The target was a putative NAD(P)H nitroreductase from Bacillaceae.

Target sequence: MQLEQLIKDRRSITNYDTSKEISYKEIQELLDIAVWVPNHKMTQPWRFILIDGETKQKLGEINAKQGAKGAATAEEKEKKAEALKKKITDVPLWIAVVLEENTQMKFREEDYASASMLIQNFSLLAWEKGIGTIWKTNTLLENTDARELLQIRPGERNIGLLQVGFIGKQPKVKPRVPASERTTVLN

Starting binder sequence: GFKDIPEDLYDFLLTLDIDDFEIDELEDLLEDHPDADLDAYFEEMLSGPGFNLDEFGYQEYENYVVLADPETGQAYVAPIEAYYAQ

A model of the two together, with the target as the first chain:
């Protein structure tokens, strides 16, 4: 697949084909390639946590507990909690992308930028293998029970929970505003 | 009504959070359920106690408005024409 077409075709995916199993080894091999990103001070501050099985079930319980607000009745609260758990447990694999926070504040933004390029590399590599991803940055990242469950240490920042699974249904293409409309040449 | 909404769409709507939802996921679910009566769902939500359309935050999309209760964070979806008919 040509690189241009791969970049244009990749979509964030939330609908998965669960008839195929995700290989942890294949994911690790893709991550080994994805880490080839510009990284100003070669800090390489990232590590990855693959979340499945019992840990994924417990993460779902934490999500349900955190999000069960606003239900009108006890019946709706129980149903909302169950649905919130399923939003976690129905995902074939989660990956937490964790950075060791740079002790120098001024380099933390650069480290985040490098890790963001890594995540995009991974999404393209996965797409080429028929694997869809989406990068989630919600309040579960900061939940203290979730951090403890995932063995995220003090001084580490979870910058995203990636949903990962074989592509089921693709969303429709949404066009981009051409970069030429927002480009100024100063010569 | 809520009972006219397929279970997977209802579960999505029940767990909708303005700070953590994907418009593509909503669109995919709506494509899977072209006969789902979102107008009836929205009308039933409008009649609920404490539902105050003017006080909710909102985001407008091409065919939908997503509303959020500022106290609870619970969000709701309205067809765009039904929203502006209010």
């Amino acid at each position: 697949m040509q690189l241009e077409q791969l970049i244009k075709d990749r979509r964030s995916i939330t609908n998965y084909d669960t008839s195929k199993e995700i290989s942890y080894k294949e994911i690790q091999e893709l991550l080994d390639i994805a880490v080839w990103v510009p990284n100003h001070k070669m800090t390489q501050p990232w590590r990855f946590i693959l979340i499945d099985g019992e840990t994924k079930q417990k993460l779902g319980e934490i999500n349900a507990k955190q999000g069960a607000k606003g239900a009108a009745t006890a019946e709706e609260k129980e149903k909302k909690a169950e649905a919130l758990k399923k939003k976690i447990t129905d995902v074939p694999l989660w990956i937490a992308v964790v950075l060791e926070e740079n002790t120098q504040m001024k380099f933390r933004e650069e480290d985040y930028a490098s890790a963001s390029m890594l995540i995009q590399n991974f999404s393209l590599l996965a797409w080429e293998k028929g694997i869809g991803t989406i990068w989630k940055t919600n309040t579960l990242l900061e939940n203290t029970d979730a951090r403890e469950l995932l063995q995220i240490r003090p001084g580490e920042r979870n910058i995203g929970l990636l949903q990962v699974g074989f592509i089921g249904k693709q969303p429709k293409v949404k066009p981009r505003v051409p970069a030429s409309e927002r480009t100024t040449v100063l010569n | 009504g809520f009972k006219d909404i397929p279970e997977d769409l209802y579960d999505f709507l029940l767990t909708l959070d303005i700070d953590d939802f994907e418009i593509d996921e909503l669109e995919d679910l709506l494509e899977d359920h072209p006969d789902a009566d979102l107008d009836a769902y929205f009308e039933e939500m409008l009649s609920g106690p404490g539902f105050n359309l003017d006080e909710f935050g909102y985001q407008e999309y091409e065919n939908y408005v997503v509303l959020a209760d500022p106290e609870t964070g619970q969000a709701y979806v309205a067809p765009i024409e039904a929203y502006y008919a209010q």

All structures and binding effects described here were predicted by computation, not measured.

The first candidate changed binder glycine 48 to arginine and ranked far better than the start. The glycine, in a loop, had made no lasting contact. Arginine reached across to lie against target Ala72 and form a salt bridge with target Glu76, so a long, positively charged side chain probably supplied a new anchor. This became the working design.

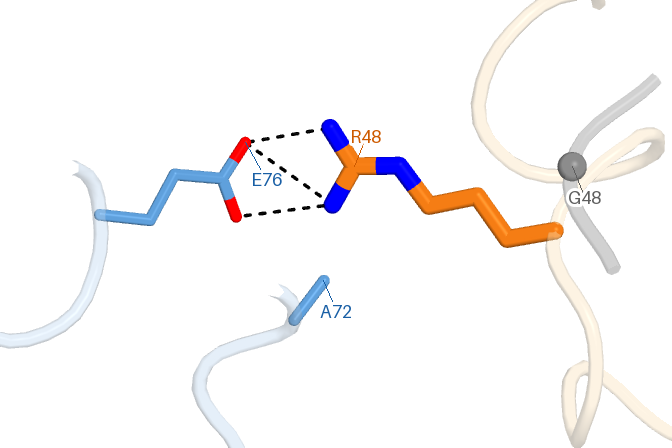
Glycine 48 to arginine, with the old side chain in gray, the new one in orange, and target Ala72 and Glu76 in blue. The close-ups each come from a single predicted structure, whose polar contacts are dashed; only those that persist from model to model count as bonds in the text.

Changing arginine 48 to methionine sharply decreased predicted affinity. Methionine is also long and flexible, but it is uncharged, and it held neither target Ala72 nor Glu76. Length alone was apparently insufficient, and the arginine stayed.

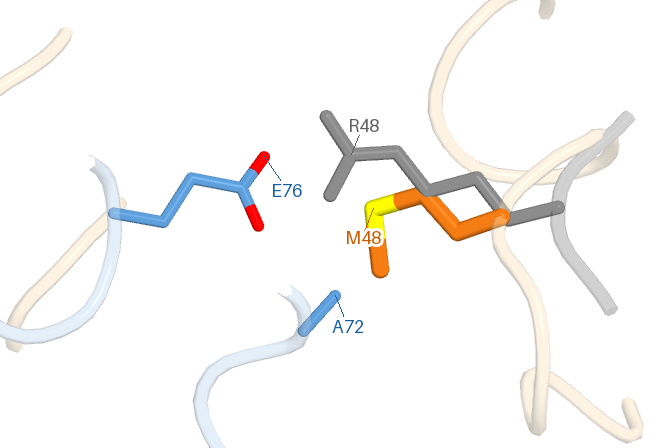
Arginine 48 to methionine, beside target Ala72 and Glu76.

The next candidate combined glutamate 22 to aspartate with aspartate 28 to methionine, and was predicted to stabilize the complex. The shorter Asp22, in a binder loop, still touched target Ile134 but gave up the salt bridge to Lys136. In the binder's second helix, Met28 kept the contact with target Lys169 and added Pro171. Nonpolar packing against the proline ring may have outweighed the lost charge pair, though neither edit was tested alone. Both were carried forward.

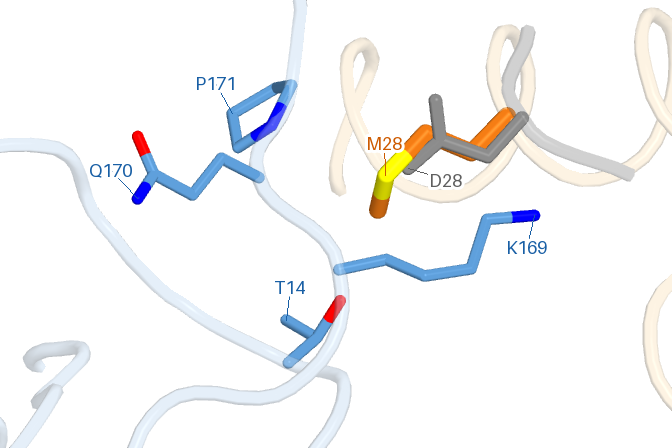
Aspartate 28 to methionine, with target Thr14, Lys169, Gln170 and Pro171.

Leucine 26 to lysine, together with leucine 46 to arginine, ranked worse than the working design. These positions, in the binder's second and third helices, had no stable hold on the target before or after, so the contacts did not explain the result. Replacing leucines with charged residues may have disturbed the binder's own packing.

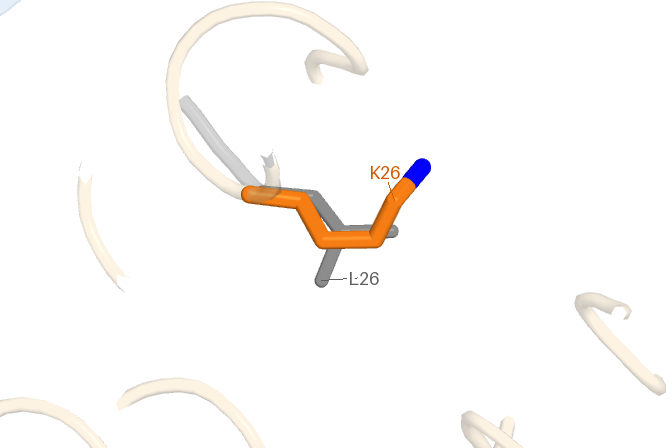
Leucine 26 to lysine, with no target residue near enough to show.

A candidate carrying phenylalanine 2 to asparagine and glutamate 7 to tyrosine was expected to be a weaker binder. Phe2 had only grazed target Glu76, while Glu7, in the first helix, had paired with target Lys79. Neither replacement engaged the target, and binder Tyr10 and Asp11 also lost their hold on Lys79. A general loosening around that lysine was a plausible cause, and the edits were dropped.

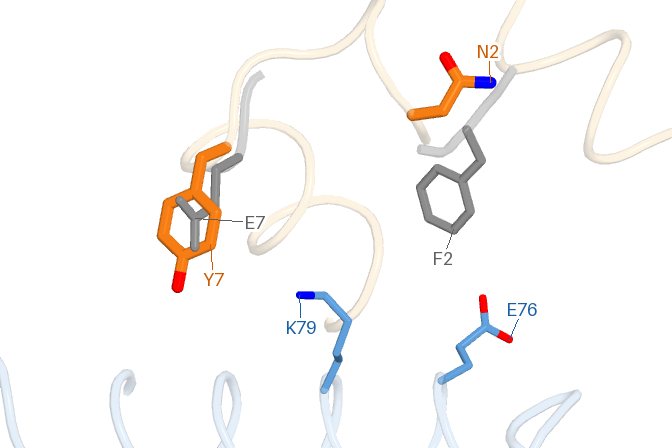
Glutamate 7 to tyrosine and phenylalanine 2 to asparagine, near target Glu76 and Lys79.

With isoleucine 23 to proline and aspartate 54 to alanine, predicted affinity was essentially unchanged. Neither position contacted the target in either form. Elsewhere, binder Thr72 met target Gly70, while binder Glu27 lost its salt bridge to Lys174 and binder Arg48 moved off Ala72. Those shifts were either minor or offset one another, and the working design stood.

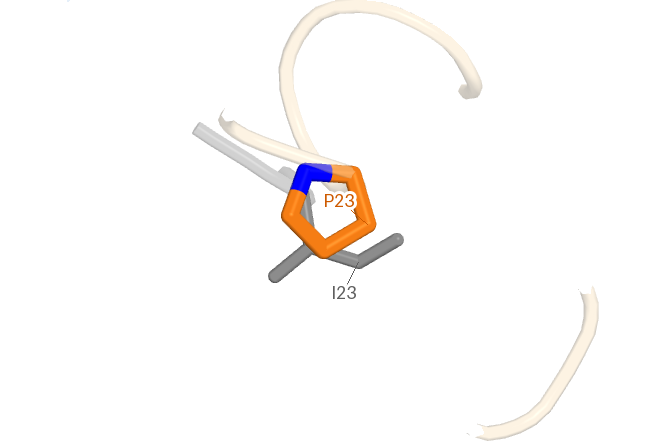
Isoleucine 23 to proline, with no target residue close enough to draw.

Aspartate 19 to methionine, aspartate 24 to tyrosine and aspartate 32 to methionine were together predicted to destabilize the complex greatly. Binder position 19 stayed at the fringe of the interface. In the second helix, Tyr24 and Met32 still lay against target Lys174 and Lys169, respectively, but could not form the aspartates' salt bridges. Binder Glu31 also parted from Lys172, and Met28 from Pro171. Removing so much negative charge opposite a lysine-rich target loop probably did the damage, and the aspartates were retained.

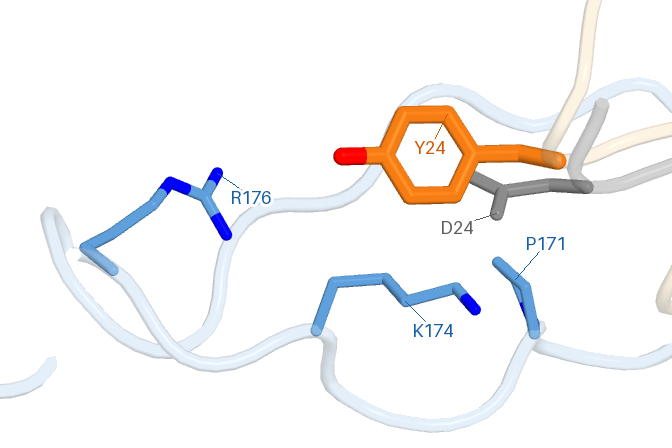
Aspartate 24 to tyrosine, with target Pro171, Lys174 and Arg176.

Another candidate changed isoleucine 5 to leucine, aspartate 22 to glutamate and isoleucine 23 to proline, and predicted affinity increased. Longer by one methylene, binder Glu22 regained the salt bridge to target Lys136 while staying against Ile134. Leu5 and Pro23 made no persistent target contact, though binder Met28 now also touched Gln170. The restored bridge was the likeliest explanation, but it was not isolated. All three edits entered the working design.

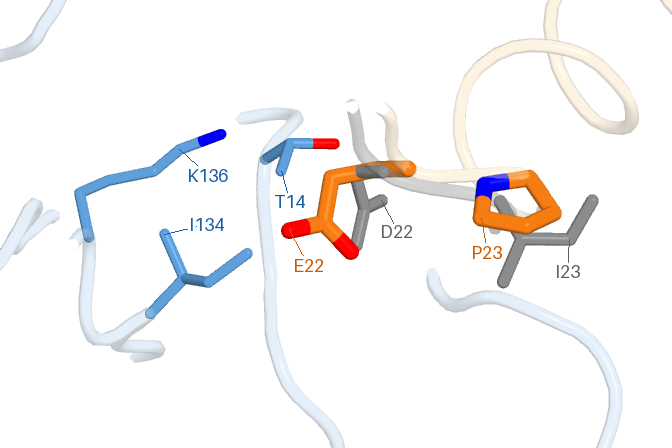
Aspartate 22 to glutamate and isoleucine 23 to proline, with target Thr14, Ile134 and Lys136.

Lysine 3 to aspartate left the ranking about where it was. The lysine, near the binder's N-terminus, had merely brushed target Glu75, whereas the aspartate sat near the like charge of Glu76. Binder Glu7 and Asp11 also lost their salt bridges to target Lys79, which suggested that these pairings contributed little by themselves. The edit was not kept.

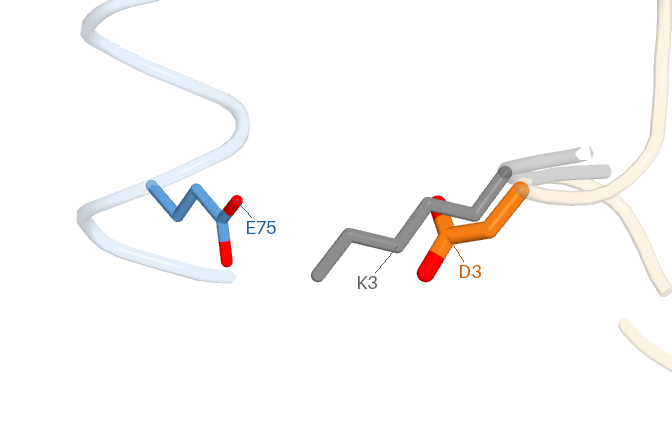
Lysine 3 to aspartate, near target Glu75.

Predicted affinity decreased with phenylalanine 2 to tyrosine and leucine 14 to alanine. Leu14, in the binder's first helix, had nestled against target Glu76, Lys79 and Lys80, whereas alanine scarcely reached Lys80. Such charged residues have aliphatic stems that a leucine can cover. Position 2 lost only a glancing contact, so the missing leucine packing seemed the more likely cause. Neither edit was adopted.

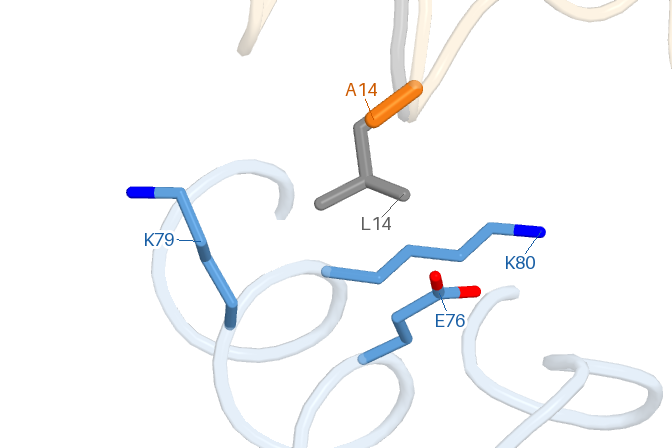
Leucine 14 to alanine, facing target Glu76, Lys79 and Lys80.

The combination of lysine 3 to tyrosine, aspartate 11 to tryptophan and leucine 14 to lysine ranked far worse. Tyr3 found no partner. Trp11 spread over target Lys79, Lys80 and Ala83 without the old salt bridge, and Lys14 traded the leucine's packing for a bridge to target Glu76. Binder Glu7 and Tyr10 came away from Lys79, and binder Thr15 left Ala83 while gaining a hydrogen bond to Lys87. The first helix seemed to sit less well despite its new contacts, and the candidate was set aside.

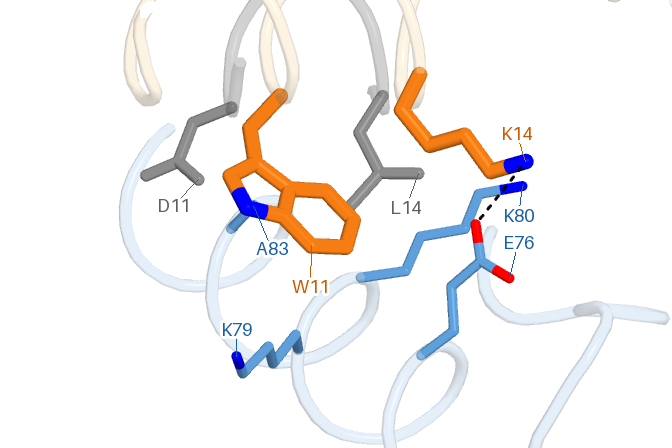
Aspartate 11 to tryptophan and leucine 14 to lysine, with target Glu76, Lys79, Lys80 and Ala83.

Shortening glutamate 31 to aspartate made no appreciable difference to the predicted stability of the complex. Either acid could reach target Lys172 from the binder's second helix and form a salt bridge. The working design kept its glutamate.

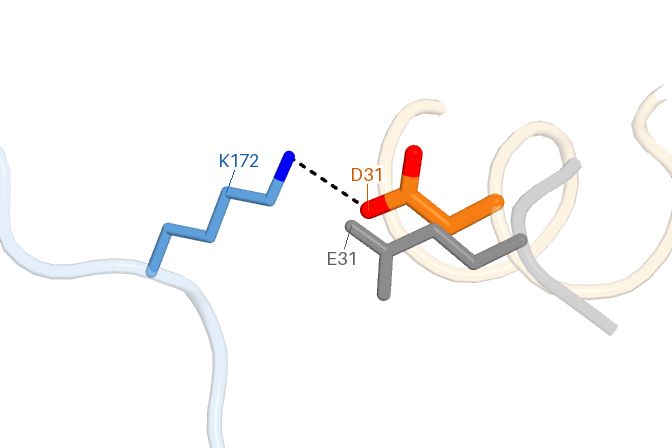
Glutamate 31 to aspartate, opposite target Lys172.

Glutamate 7 to aspartate, glutamate 22 to glycine and arginine 48 to glutamine gave what was expected to be a weaker binder. Asp7 fell short of target Lys79, Gly22 had no side chain to offer target Ile134 or Lys136, and Gln48 released target Ala72 and Glu76. The loss at position 48 echoed the methionine result, although the cost could not be divided among the edits. None was carried forward.

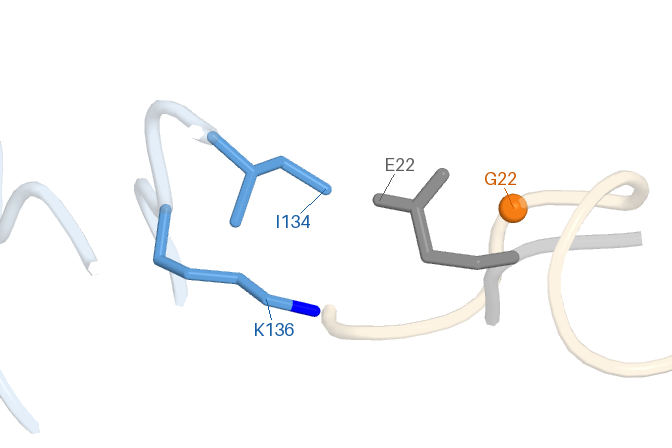
Glutamate 22 to glycine, beside target Ile134 and Lys136.

A candidate changing glutamate 31 to tyrosine ranked about level with the working design. The salt bridge to target Lys172 disappeared and the tyrosine formed nothing lasting in its place, while binder Phe2 settled against target Glu76. That bridge therefore looked dispensable, as solvent-exposed charge pairs often are. The edit was not retained.

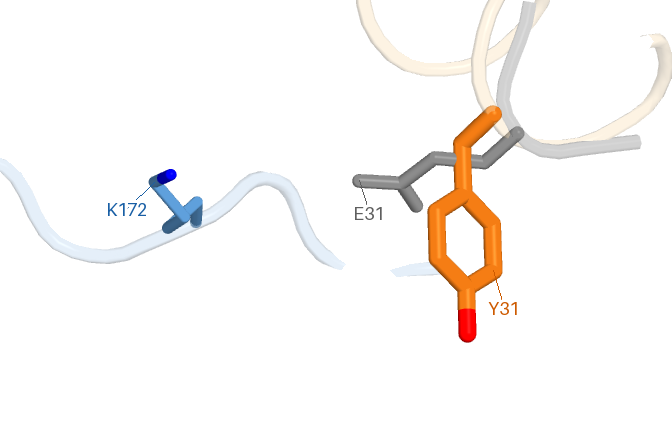
Glutamate 31 to tyrosine, with target Lys172.

Phenylalanine 2 to tyrosine, leucine 14 to arginine and threonine 15 to tyrosine brought a large decrease in predicted affinity. Tyr2 stayed clear of the target, and Arg14, like the earlier lysine, paired with target Glu76 at the expense of the leucine's packing. Thr15 had rested on target Ala83 and Leu84, but the bulkier tyrosine lay on Lys80 and Ala83. Binder Glu7, Tyr10 and Asp11 all lost interactions with Lys79, again suggesting a poorly seated first helix.

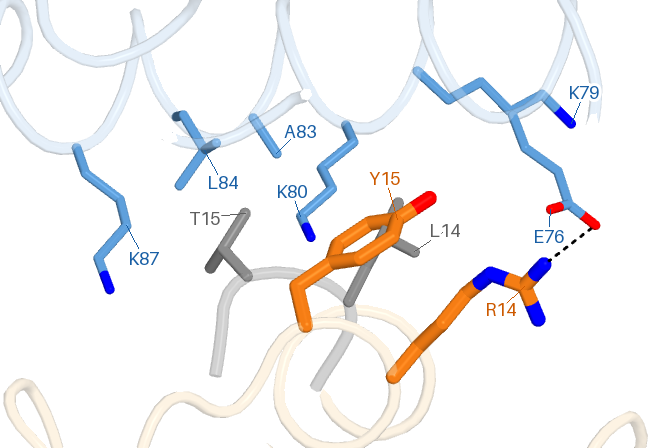
Threonine 15 to tyrosine and leucine 14 to arginine, with target Glu76, Lys79, Lys80, Ala83, Leu84 and Lys87.

The best design overall was thus the working design established by the eighth candidate. It differed from the start by isoleucine 5 to leucine, isoleucine 23 to proline, aspartate 28 to methionine and glycine 48 to arginine. It ranked far better than the start, and its interface was predicted with confidence.

Final binder sequence: GFKDLPEDLYDFLLTLDIDDFEPDELEMLLEDHPDADLDAYFEEMLSRPGFNLDEFGYQEYENYVVLADPETGQAYVAPIEAYYAQ

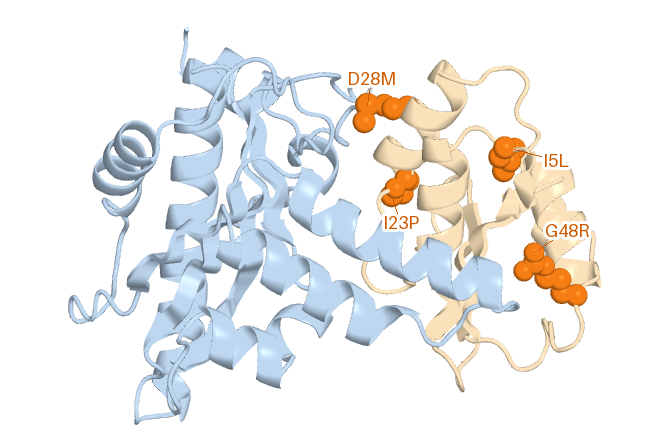
The whole final complex, with the target in pale blue, the binder in pale orange and the side chains that differ from the start as orange spheres.

Taken together, the predictions most clearly favored arginine at binder position 48, within reach of target Glu76. The other preferences were inferred from combined edits. Against the target helix bearing Lys79 and Lys80, they pointed to leucine at 14 and a compact residue such as threonine at 15. Glutamate at 22 had the length to reach target Lys136. Along the target's lysine-rich loop, the favored pattern was aspartates at 24 and 32, with methionine at 28 against Pro171, while position 31 tolerated change. The edits to avoid, by these predictions, were removing the charge at 48, shrinking or charging Leu14, adding bulky aromatics at 11 or 15, stripping several aspartates at once, and putting charges in place of the binder's Leu26 and Leu46.